# A minibinder's interface with Cts2N

The starting design was a helical minibinder of 84 residues, set against Cts2N, a type VI secretion system protein from Enterobacteriaceae.

Target sequence: MDITSVVIDVAQDANDNAPVAVDIVAISDPILIAQIQSLSAEQWFNAKPQFLRDAPNALHIWSLELVPGSHFVSETNPLKGLSADAILLFARYRSEGEHRLRLDETTSLHLLLMTNDIALAPEQGR

Starting binder sequence: NDDEVSEEDFKPFSPEQKKILEKIAKFILENMGSGFNRKELEEDMEAVKAQPNKKALKKAFKKLAKKYGSDFDLIGKYLLRELQ

Folding the sequences together gives this model.
């Protein structure tokens, strides 16, 4: 896990004015990567309790809840230093879409939570 | 107070700031084009890259938000922060 800083900017009307749950998921098991990497955010959040029961040592999750219109900054990452073969991000939108990103090589995460989907902001000054 | 418009808002963009405008235009075209007329969006992004200062850029993004939706308010706010 190479992420050292996280910035999240949230649209004023994101997710029909409801909070957005965001999970950053570090996965160290190839079988779990194959199962999880193709899930939509809806499928991930519905199956999350079962994955945690079945494989508690192969998954590490940083869970955030972002309020519409907010600006979130963290210079710490509770998953920093964990060995992981895949890093996935899921954002729980009510709208249709995968709402998933793969972050395996990311060191500085700047996420935009738009009205109905997520995007990585372009890296500036790198 | 004196916060209506600062003198900095009229400063011409530096070469480094122009590169940020180009990156944002590319980001918009790559991440937001699926629901919009592609040719119109490309023309509008050329207009974004041609904006001379922060004042003009603020106006441009207000027009874009009215044309394409509120996500352009978010992106405009992000961009202005990055141009500091």
């Amino acid at each position: 896990m190479d992420i050292t800083s996280v910035v999240i900017d949230v649209a004023q009307d994101a997710n029909d004015n409801a909070p957005v749950a965001v999970d950053i998921v570090a996965i160290s098991d190839p079988i779990l990567i194959a199962q999880i990497q193709s899930l939509s955010a809806e499928q991930w959040f519905n199956a999350k309790p079962q994955f945690l029961r079945d494989a508690p040592n192969a998954l590490h999750i940083w869970s955030l809840e972002l309020v519409p219109g907010s600006h979130f900054v963290s210079e710490t990452n509770p998953l920093k230093g964990l060995s992981a073969d895949a890093i996935l991000l899921f954002a729980r939108y009510r709208s249709e879409g995968e709402h998933r990103l793969r972050l395996d090589e990311t060191t500085s995460l700047h996420l935009l939570l738009m009205t109905n989907d997520i995007a990585l902001a372009p890296e500036q000054g790198r | 107070n004196d916060d209506e418009v600062s003198e900095e808002d009229f400063k011409p963009f530096s070469p480094e700031q122009k590169k940020i405008l180009e990156k944002i235009a590319k980001f918009i075209l790559e991440n937001m084009g699926s629901g919009f007329n592609r040719k119109e969006l490309e023309e509008d992004m050329e207009a974004v890259k041609a904006q001379p200062n922060k004042k003009a850029l603020k106006k441009a993004f207000k027009k874009l938000a009215k044309k394409y939706g509120s996500d352009f308010d978010l992106i405009g706010k992000y961009l202005l922060r990055e141009l500091q």

The binder rested on the target through helices 2 and 5. Helix 2 lay along the target's C-terminal tail, from Pro122 to Gln124, and reached the strand residues Leu112 and Ala119. Helix 5 crossed the target strands bearing Asp9 and Leu112 and met the loop at Met114 and Thr115. All structures and outcomes described here were computed, and none was measured.

## The target's C-terminal tail

Swapping binder tyrosine 78 to aspartate, in helix 5, made the modelled interface deteriorate. The tyrosine had rested against target His110, Leu112 and Ala121 and hydrogen-bonded to the backbone of Pro122. Aspartate gave up these contacts and brought a negative charge near target Asp9, so lost packing and repulsion probably both contributed.

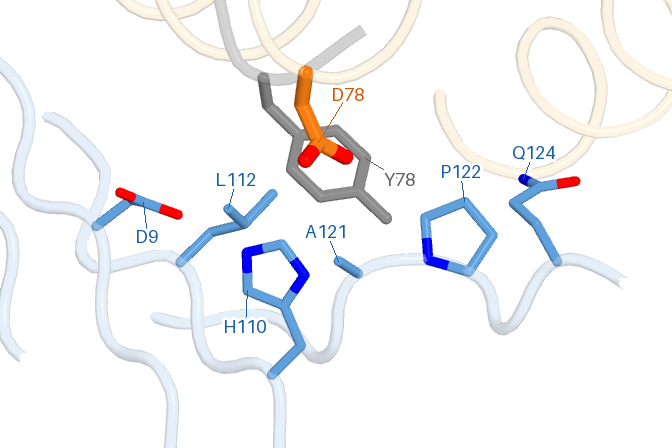
Binder tyrosine 78 (old side chain, gray) to aspartate (new, orange), with target residues in blue, including Asp9, His110, Leu112 and Pro122. Only one of the repeated predictions is pictured each time, with dashes for its possible hydrogen bonds; some don't hold up in repeat predictions, and the text doesn't count them.

With lysine 23 to asparagine, in binder helix 2, the modelled interface was essentially unchanged. A hydrogen bond to the backbone of target Glu123 gave way to one with Gln124, apparently an even trade. Lysine stayed.

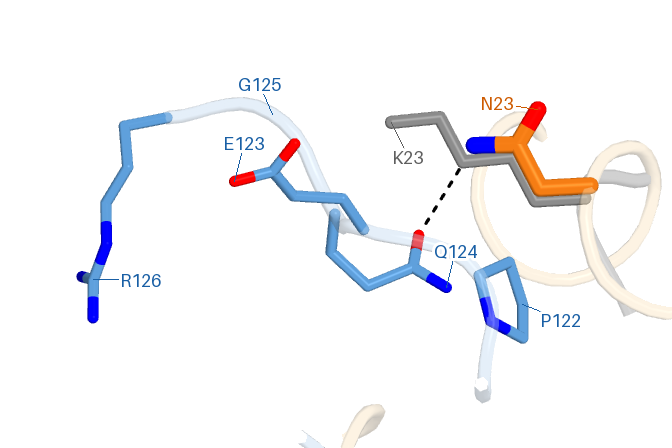
Binder lysine 23 to asparagine, beside target Glu123 and Gln124.

Changing binder isoleucine 20 to leucine, a turn earlier in that helix, improved the modelled interface. Isoleucine had touched target Gln124, whereas leucine also reached Glu123, although binder Glu82 lost its packing with Gln124. Leucine branches farther from the backbone, which may have fitted the tail better. This variant became the best design so far.

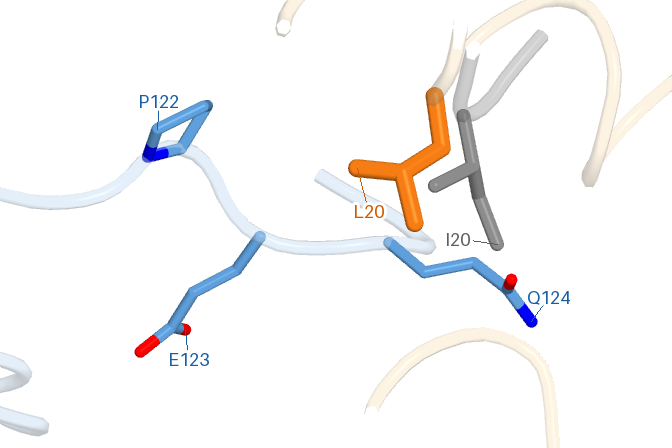
Binder isoleucine 20 to leucine, with target Pro122, Glu123 and Gln124.

## The Thr115 loop and the neighbouring strands

The modelled interface deteriorated on swapping binder aspartate 71 to methionine, in helix 5. Aspartate had lain against target Met114 and Thr115, hydrogen-bonding to both the backbone and the side chain of Thr115. Methionine, a poor hydrogen-bond acceptor, only grazed Met114, which suggested that this loop needed a polar partner.

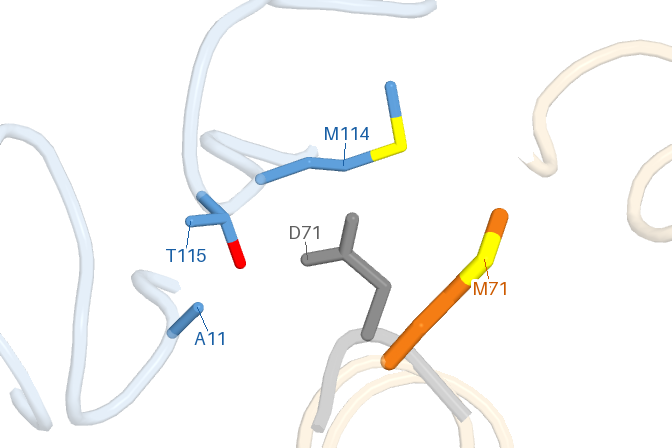
Binder aspartate 71 to methionine, near target Met114 and Thr115.

Binder phenylalanine 27 to aspartate, in helix 2, caused a large deterioration of the modelled interface. The ring had covered target Leu112, Ala119 and Pro122, and aspartate reached only the proline. Binder Lys23 also lost its bond to the Glu123 backbone, and binder Arg81 its contact with target His71. A short, charged group was probably a poor match for this nonpolar patch.

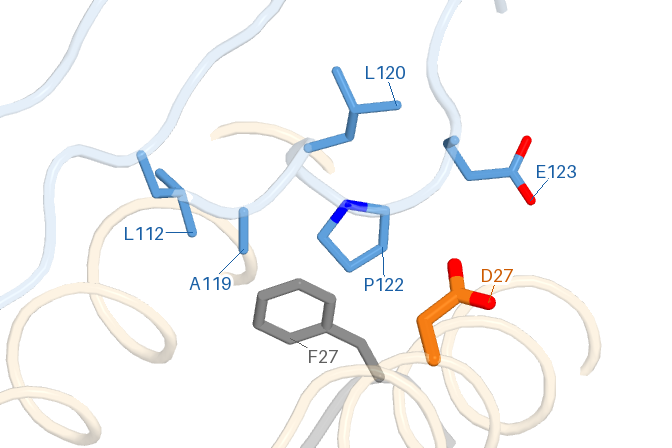
Binder phenylalanine 27 to aspartate, with target Leu112, Ala119 and Pro122.

When the swap was glutamate 82 to aspartate, in binder helix 5, the modelled interface deteriorated. Glutamate had only brushed target His110 and Gln124, and aspartate still brushed Gln124. Such faint contacts did not explain the result.

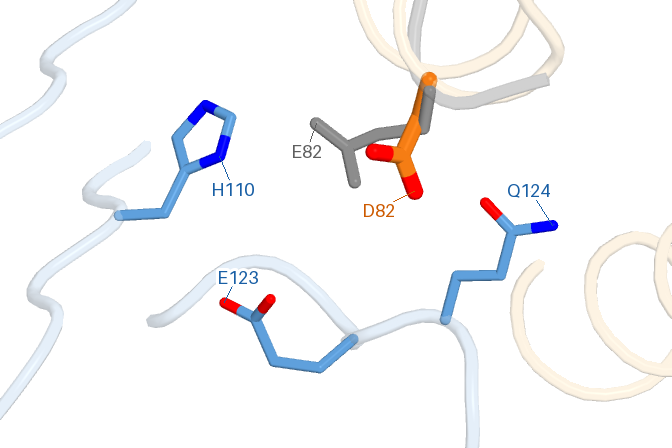
Binder glutamate 82 to aspartate, near target His110 and Gln124.

The variant carrying binder leucine 74 to isoleucine, also in helix 5, showed a deterioration in the modelled interface. Both side chains met target Asp9, Val10 and Ala11, but only leucine extended to Met114. The two are equal in size, so shape and reach were the likely causes.

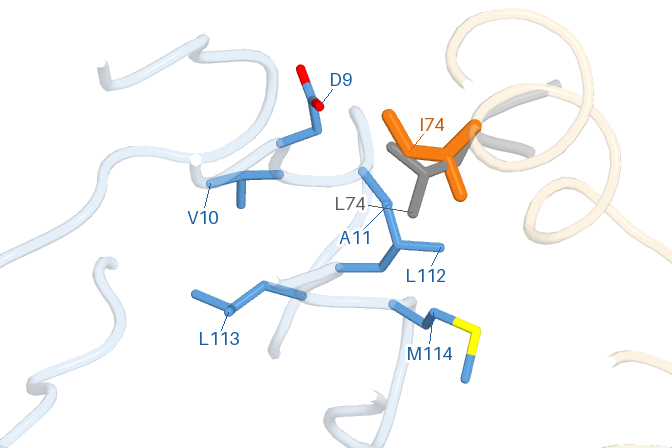
Binder leucine 74 to isoleucine, with target Asp9, Val10, Ala11 and Met114.

## Around target Ala119, Ala121 and Pro122

Binder asparagine 31 to aspartate, in helix 2, left the modelled interface much as it was. Asparagine had made glancing contact with target Ala119, and aspartate made no lasting contact, so there seemed little to lose. The swap was not kept.

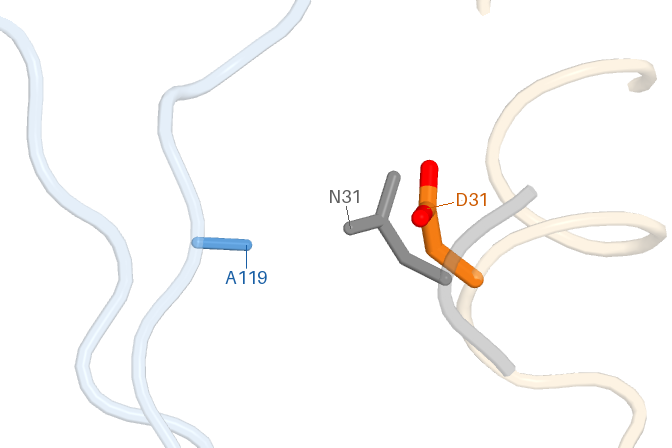
Binder asparagine 31 to aspartate, beside target Ala119.

On changing binder tyrosine 78 to methionine, the modelled interface held steady. Tyrosine had been touching target Leu112, Ala121 and Pro122, with its bond to the Pro122 backbone. Methionine settled against His110 and Leu112 instead, and binder Leu20 lost touch with target Glu123. Taken with the aspartate variant, this suggested that a sizeable, uncharged side chain mattered more than the hydrogen bond. Tyrosine was retained.

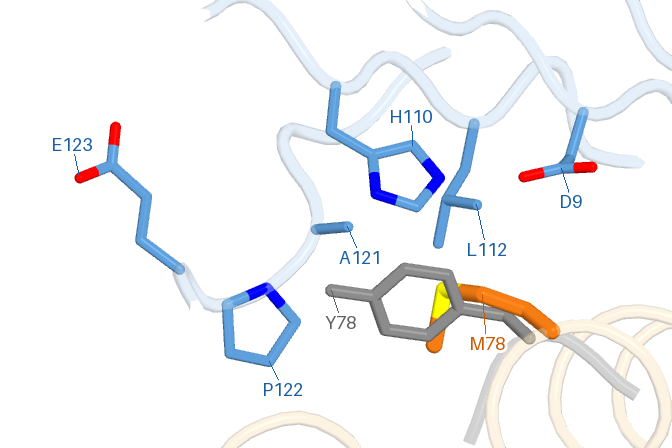
Binder tyrosine 78 to methionine, with target His110, Leu112, Ala121 and Pro122.

Swapping binder lysine 23 to leucine made no appreciable difference to the modelled interface. Lysine had lain against target Pro122 and Arg126 and bonded to the Glu123 backbone, while leucine nestled against Pro122 and Glu123. Binder Glu16 gained a backbone hydrogen bond with target Gln124, and Leu20 lost contact with Glu123. The tail seemed to accept either polar or nonpolar contact here, and lysine remained.

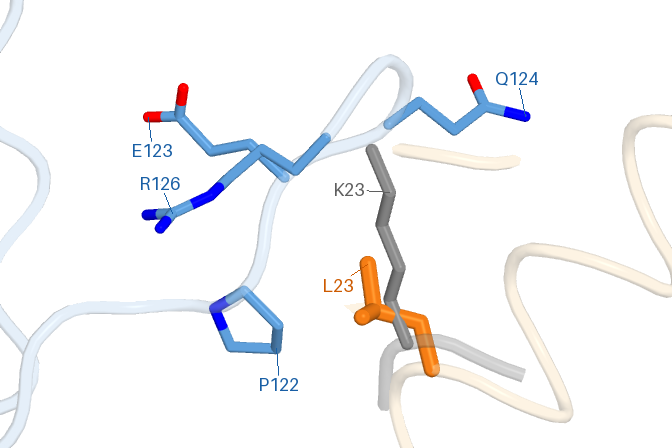
Binder lysine 23 to leucine, near target Pro122, Glu123 and Arg126.

## The surface around target Met114

With binder leucine 74 to phenylalanine, the modelled interface improved. The ring preserved leucine's contacts with target Asp9, Val10, Ala11 and Met114, and added Leu112. Binder Phe27 now reached Met114 too, although Arg81 lost contact with target His71. The broader side chain probably filled the nonpolar space between the strands more completely. This variant, which also carried Leu20, became the best design so far.

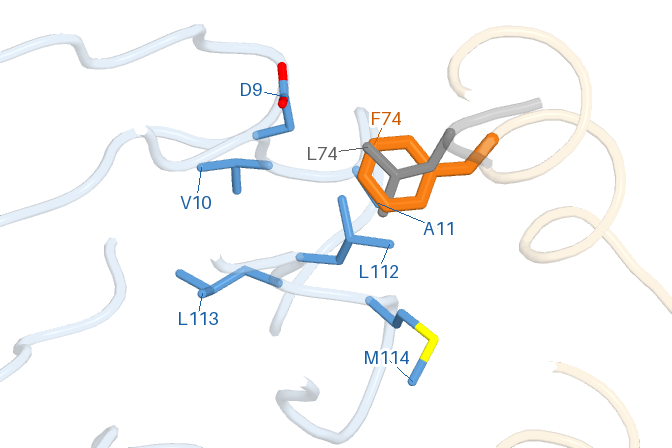
Binder leucine 74 to phenylalanine, with target Asp9, Val10, Ala11, Leu112 and Met114.

Changing binder aspartate 71 to threonine made the modelled interface deteriorate sharply. Threonine still hydrogen-bonded to target Thr115, but lost the bond to its backbone and the packing against both loop residues. Binder Met32 and Phe74 also parted from target Met114, while Glu82 gained contact with Glu123. Polarity alone appeared insufficient, since neither replacement reproduced the way the carboxylate held this loop.

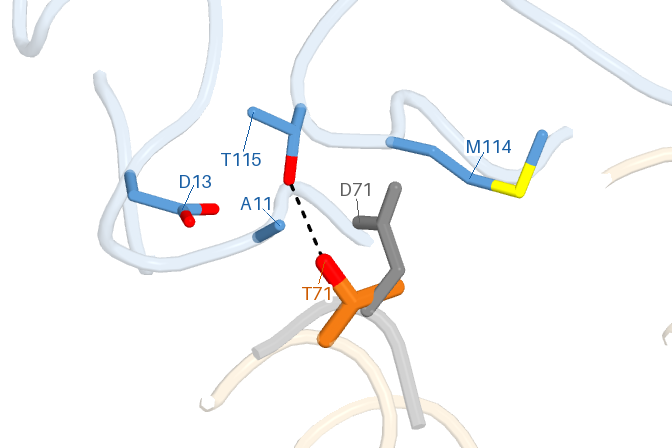
Binder aspartate 71 to threonine, beside target Met114 and Thr115.

## The periphery and the binder's outer surface

The modelled interface was indifferent to lysine 58 to arginine, in binder helix 4. Neither side chain made sustained contact with the target, and the charge was conserved. The swap was set aside.

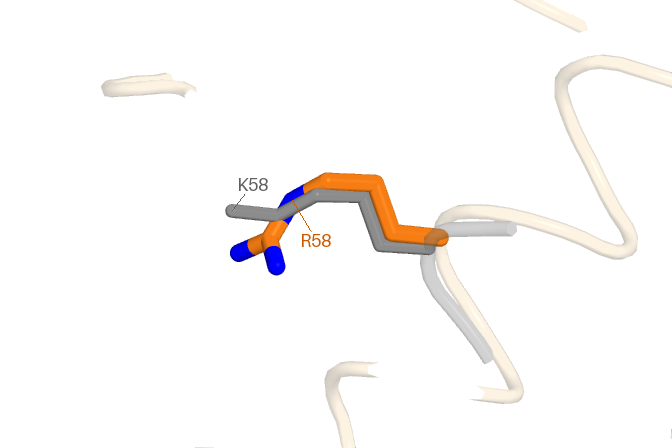
Binder lysine 58 to arginine, with no target residue close enough to be drawn.

Binder glutamate 82 to glutamine also left the modelled interface about the same, and was not adopted. Glutamate had skimmed target His110, Glu123 and Gln124, and glutamine skimmed His110 and Gln124. Given the aspartate variant, length may have mattered more than charge, though the contacts offered little evidence.

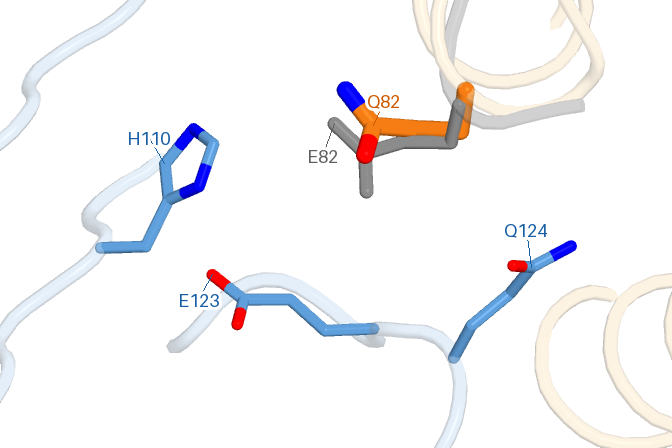
Binder glutamate 82 to glutamine, near target His110, Glu123 and Gln124.

## The patch between target Ala11 and Pro122

A swap of binder phenylalanine 27 to isoleucine led the modelled interface to deteriorate. Isoleucine touched target Ala121 and Pro122 but gave up Leu112, Met114 and Ala119. Binder Leu20 lost its contacts with the tail, and Lys23 traded its Glu123 backbone bond for contact with Pro122. The setback was milder than aspartate's had been, suggesting that nonpolar character helped but could not replace the ring's reach.

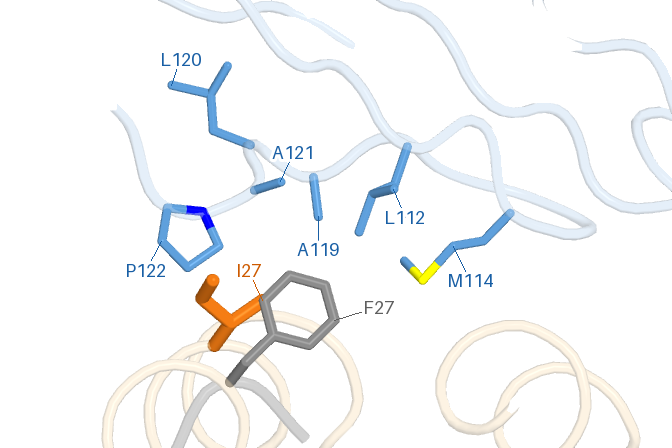
Binder phenylalanine 27 to isoleucine, with target Leu112, Met114, Ala119, Ala121 and Pro122.

After methionine 32 to tyrosine, in binder helix 2, the modelled interface neither improved nor deteriorated noticeably. Both side chains leaned on target Met114, so either seemed adequate, although binder Asp71 now sat near the like-charged target Asp13. Methionine was kept.

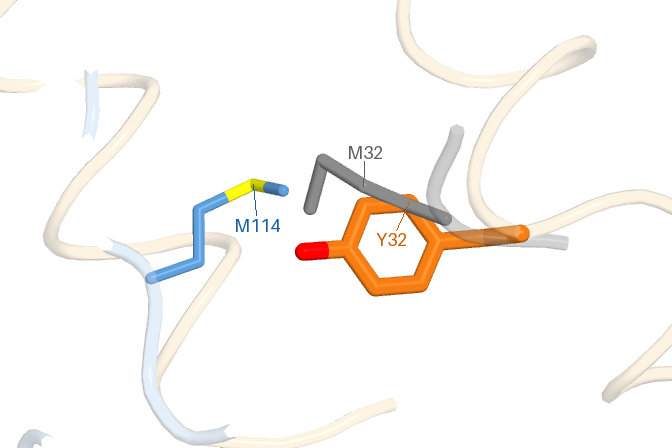
Binder methionine 32 to tyrosine, beside target Met114.

Binder phenylalanine 74 to histidine made the modelled interface deteriorate. Histidine still touched target Val10, Ala11 and Leu112 and formed hydrogen bonds to the backbone of Asp9 and Ala11, but it lost Met114. Binder Phe27 also lost Met114, and Tyr78 its packing with Pro122, while helix 2 gained contacts with target Leu120 and Pro122. The new bonds apparently did not make up for the nonpolar contact, and, as with isoleucine here, the deterioration coincided with losing Met114.

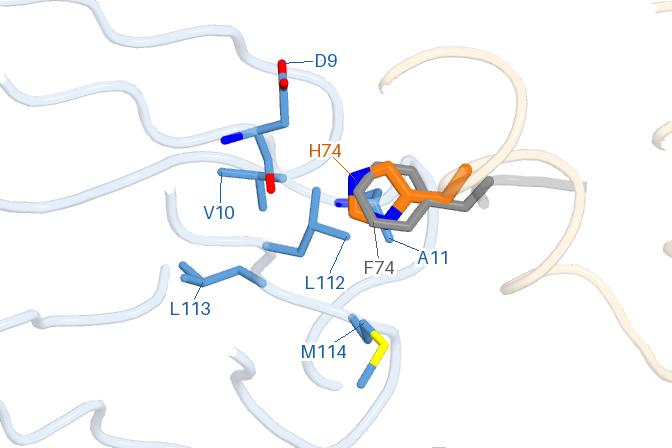
Binder phenylalanine 74 to histidine, with target Asp9, Ala11, Leu112 and Met114.

## The resulting design and the target's preferences

The best design overall carried isoleucine 20 to leucine and leucine 74 to phenylalanine. Its modelled interface was greatly improved over the start and was predicted with confidence.

Final binder sequence: NDDEVSEEDFKPFSPEQKKLLEKIAKFILENMGSGFNRKELEEDMEAVKAQPNKKALKKAFKKLAKKYGSDFDFIGKYLLRELQ

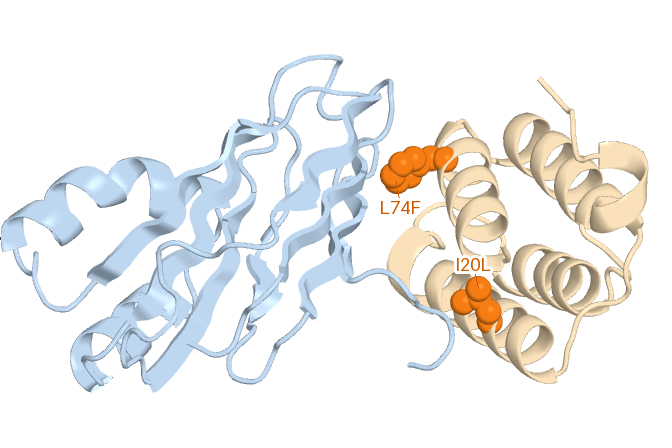
The final complex, with the target pale blue, the binder pale orange and the side chains that differ from the start as orange spheres.

The predictions favored large nonpolar side chains over target Leu112 and Met114, with phenylalanine preferred at binder positions 27 and 74. Binder position 78 suited tyrosine or methionine, and position 20 favored leucine against the target's tail. The main polar anchor was binder Asp71, bonded to the backbone and side chain of target Thr115. Binder Ser70 also bonded to target Asp13, and Arg81 formed a salt bridge with target Asp9, but neither was varied. Binder positions 23, 31, 32 and 58 tolerated the swaps tried.

The predictions disfavored aspartate at binder positions 27, 78 and 82, isoleucine at 27 or 74, histidine at 74, and methionine or threonine at 71. Overall, they favored a binder that covered the nonpolar patch around target Leu112 and Met114 while holding the Thr115 loop with a carboxylate.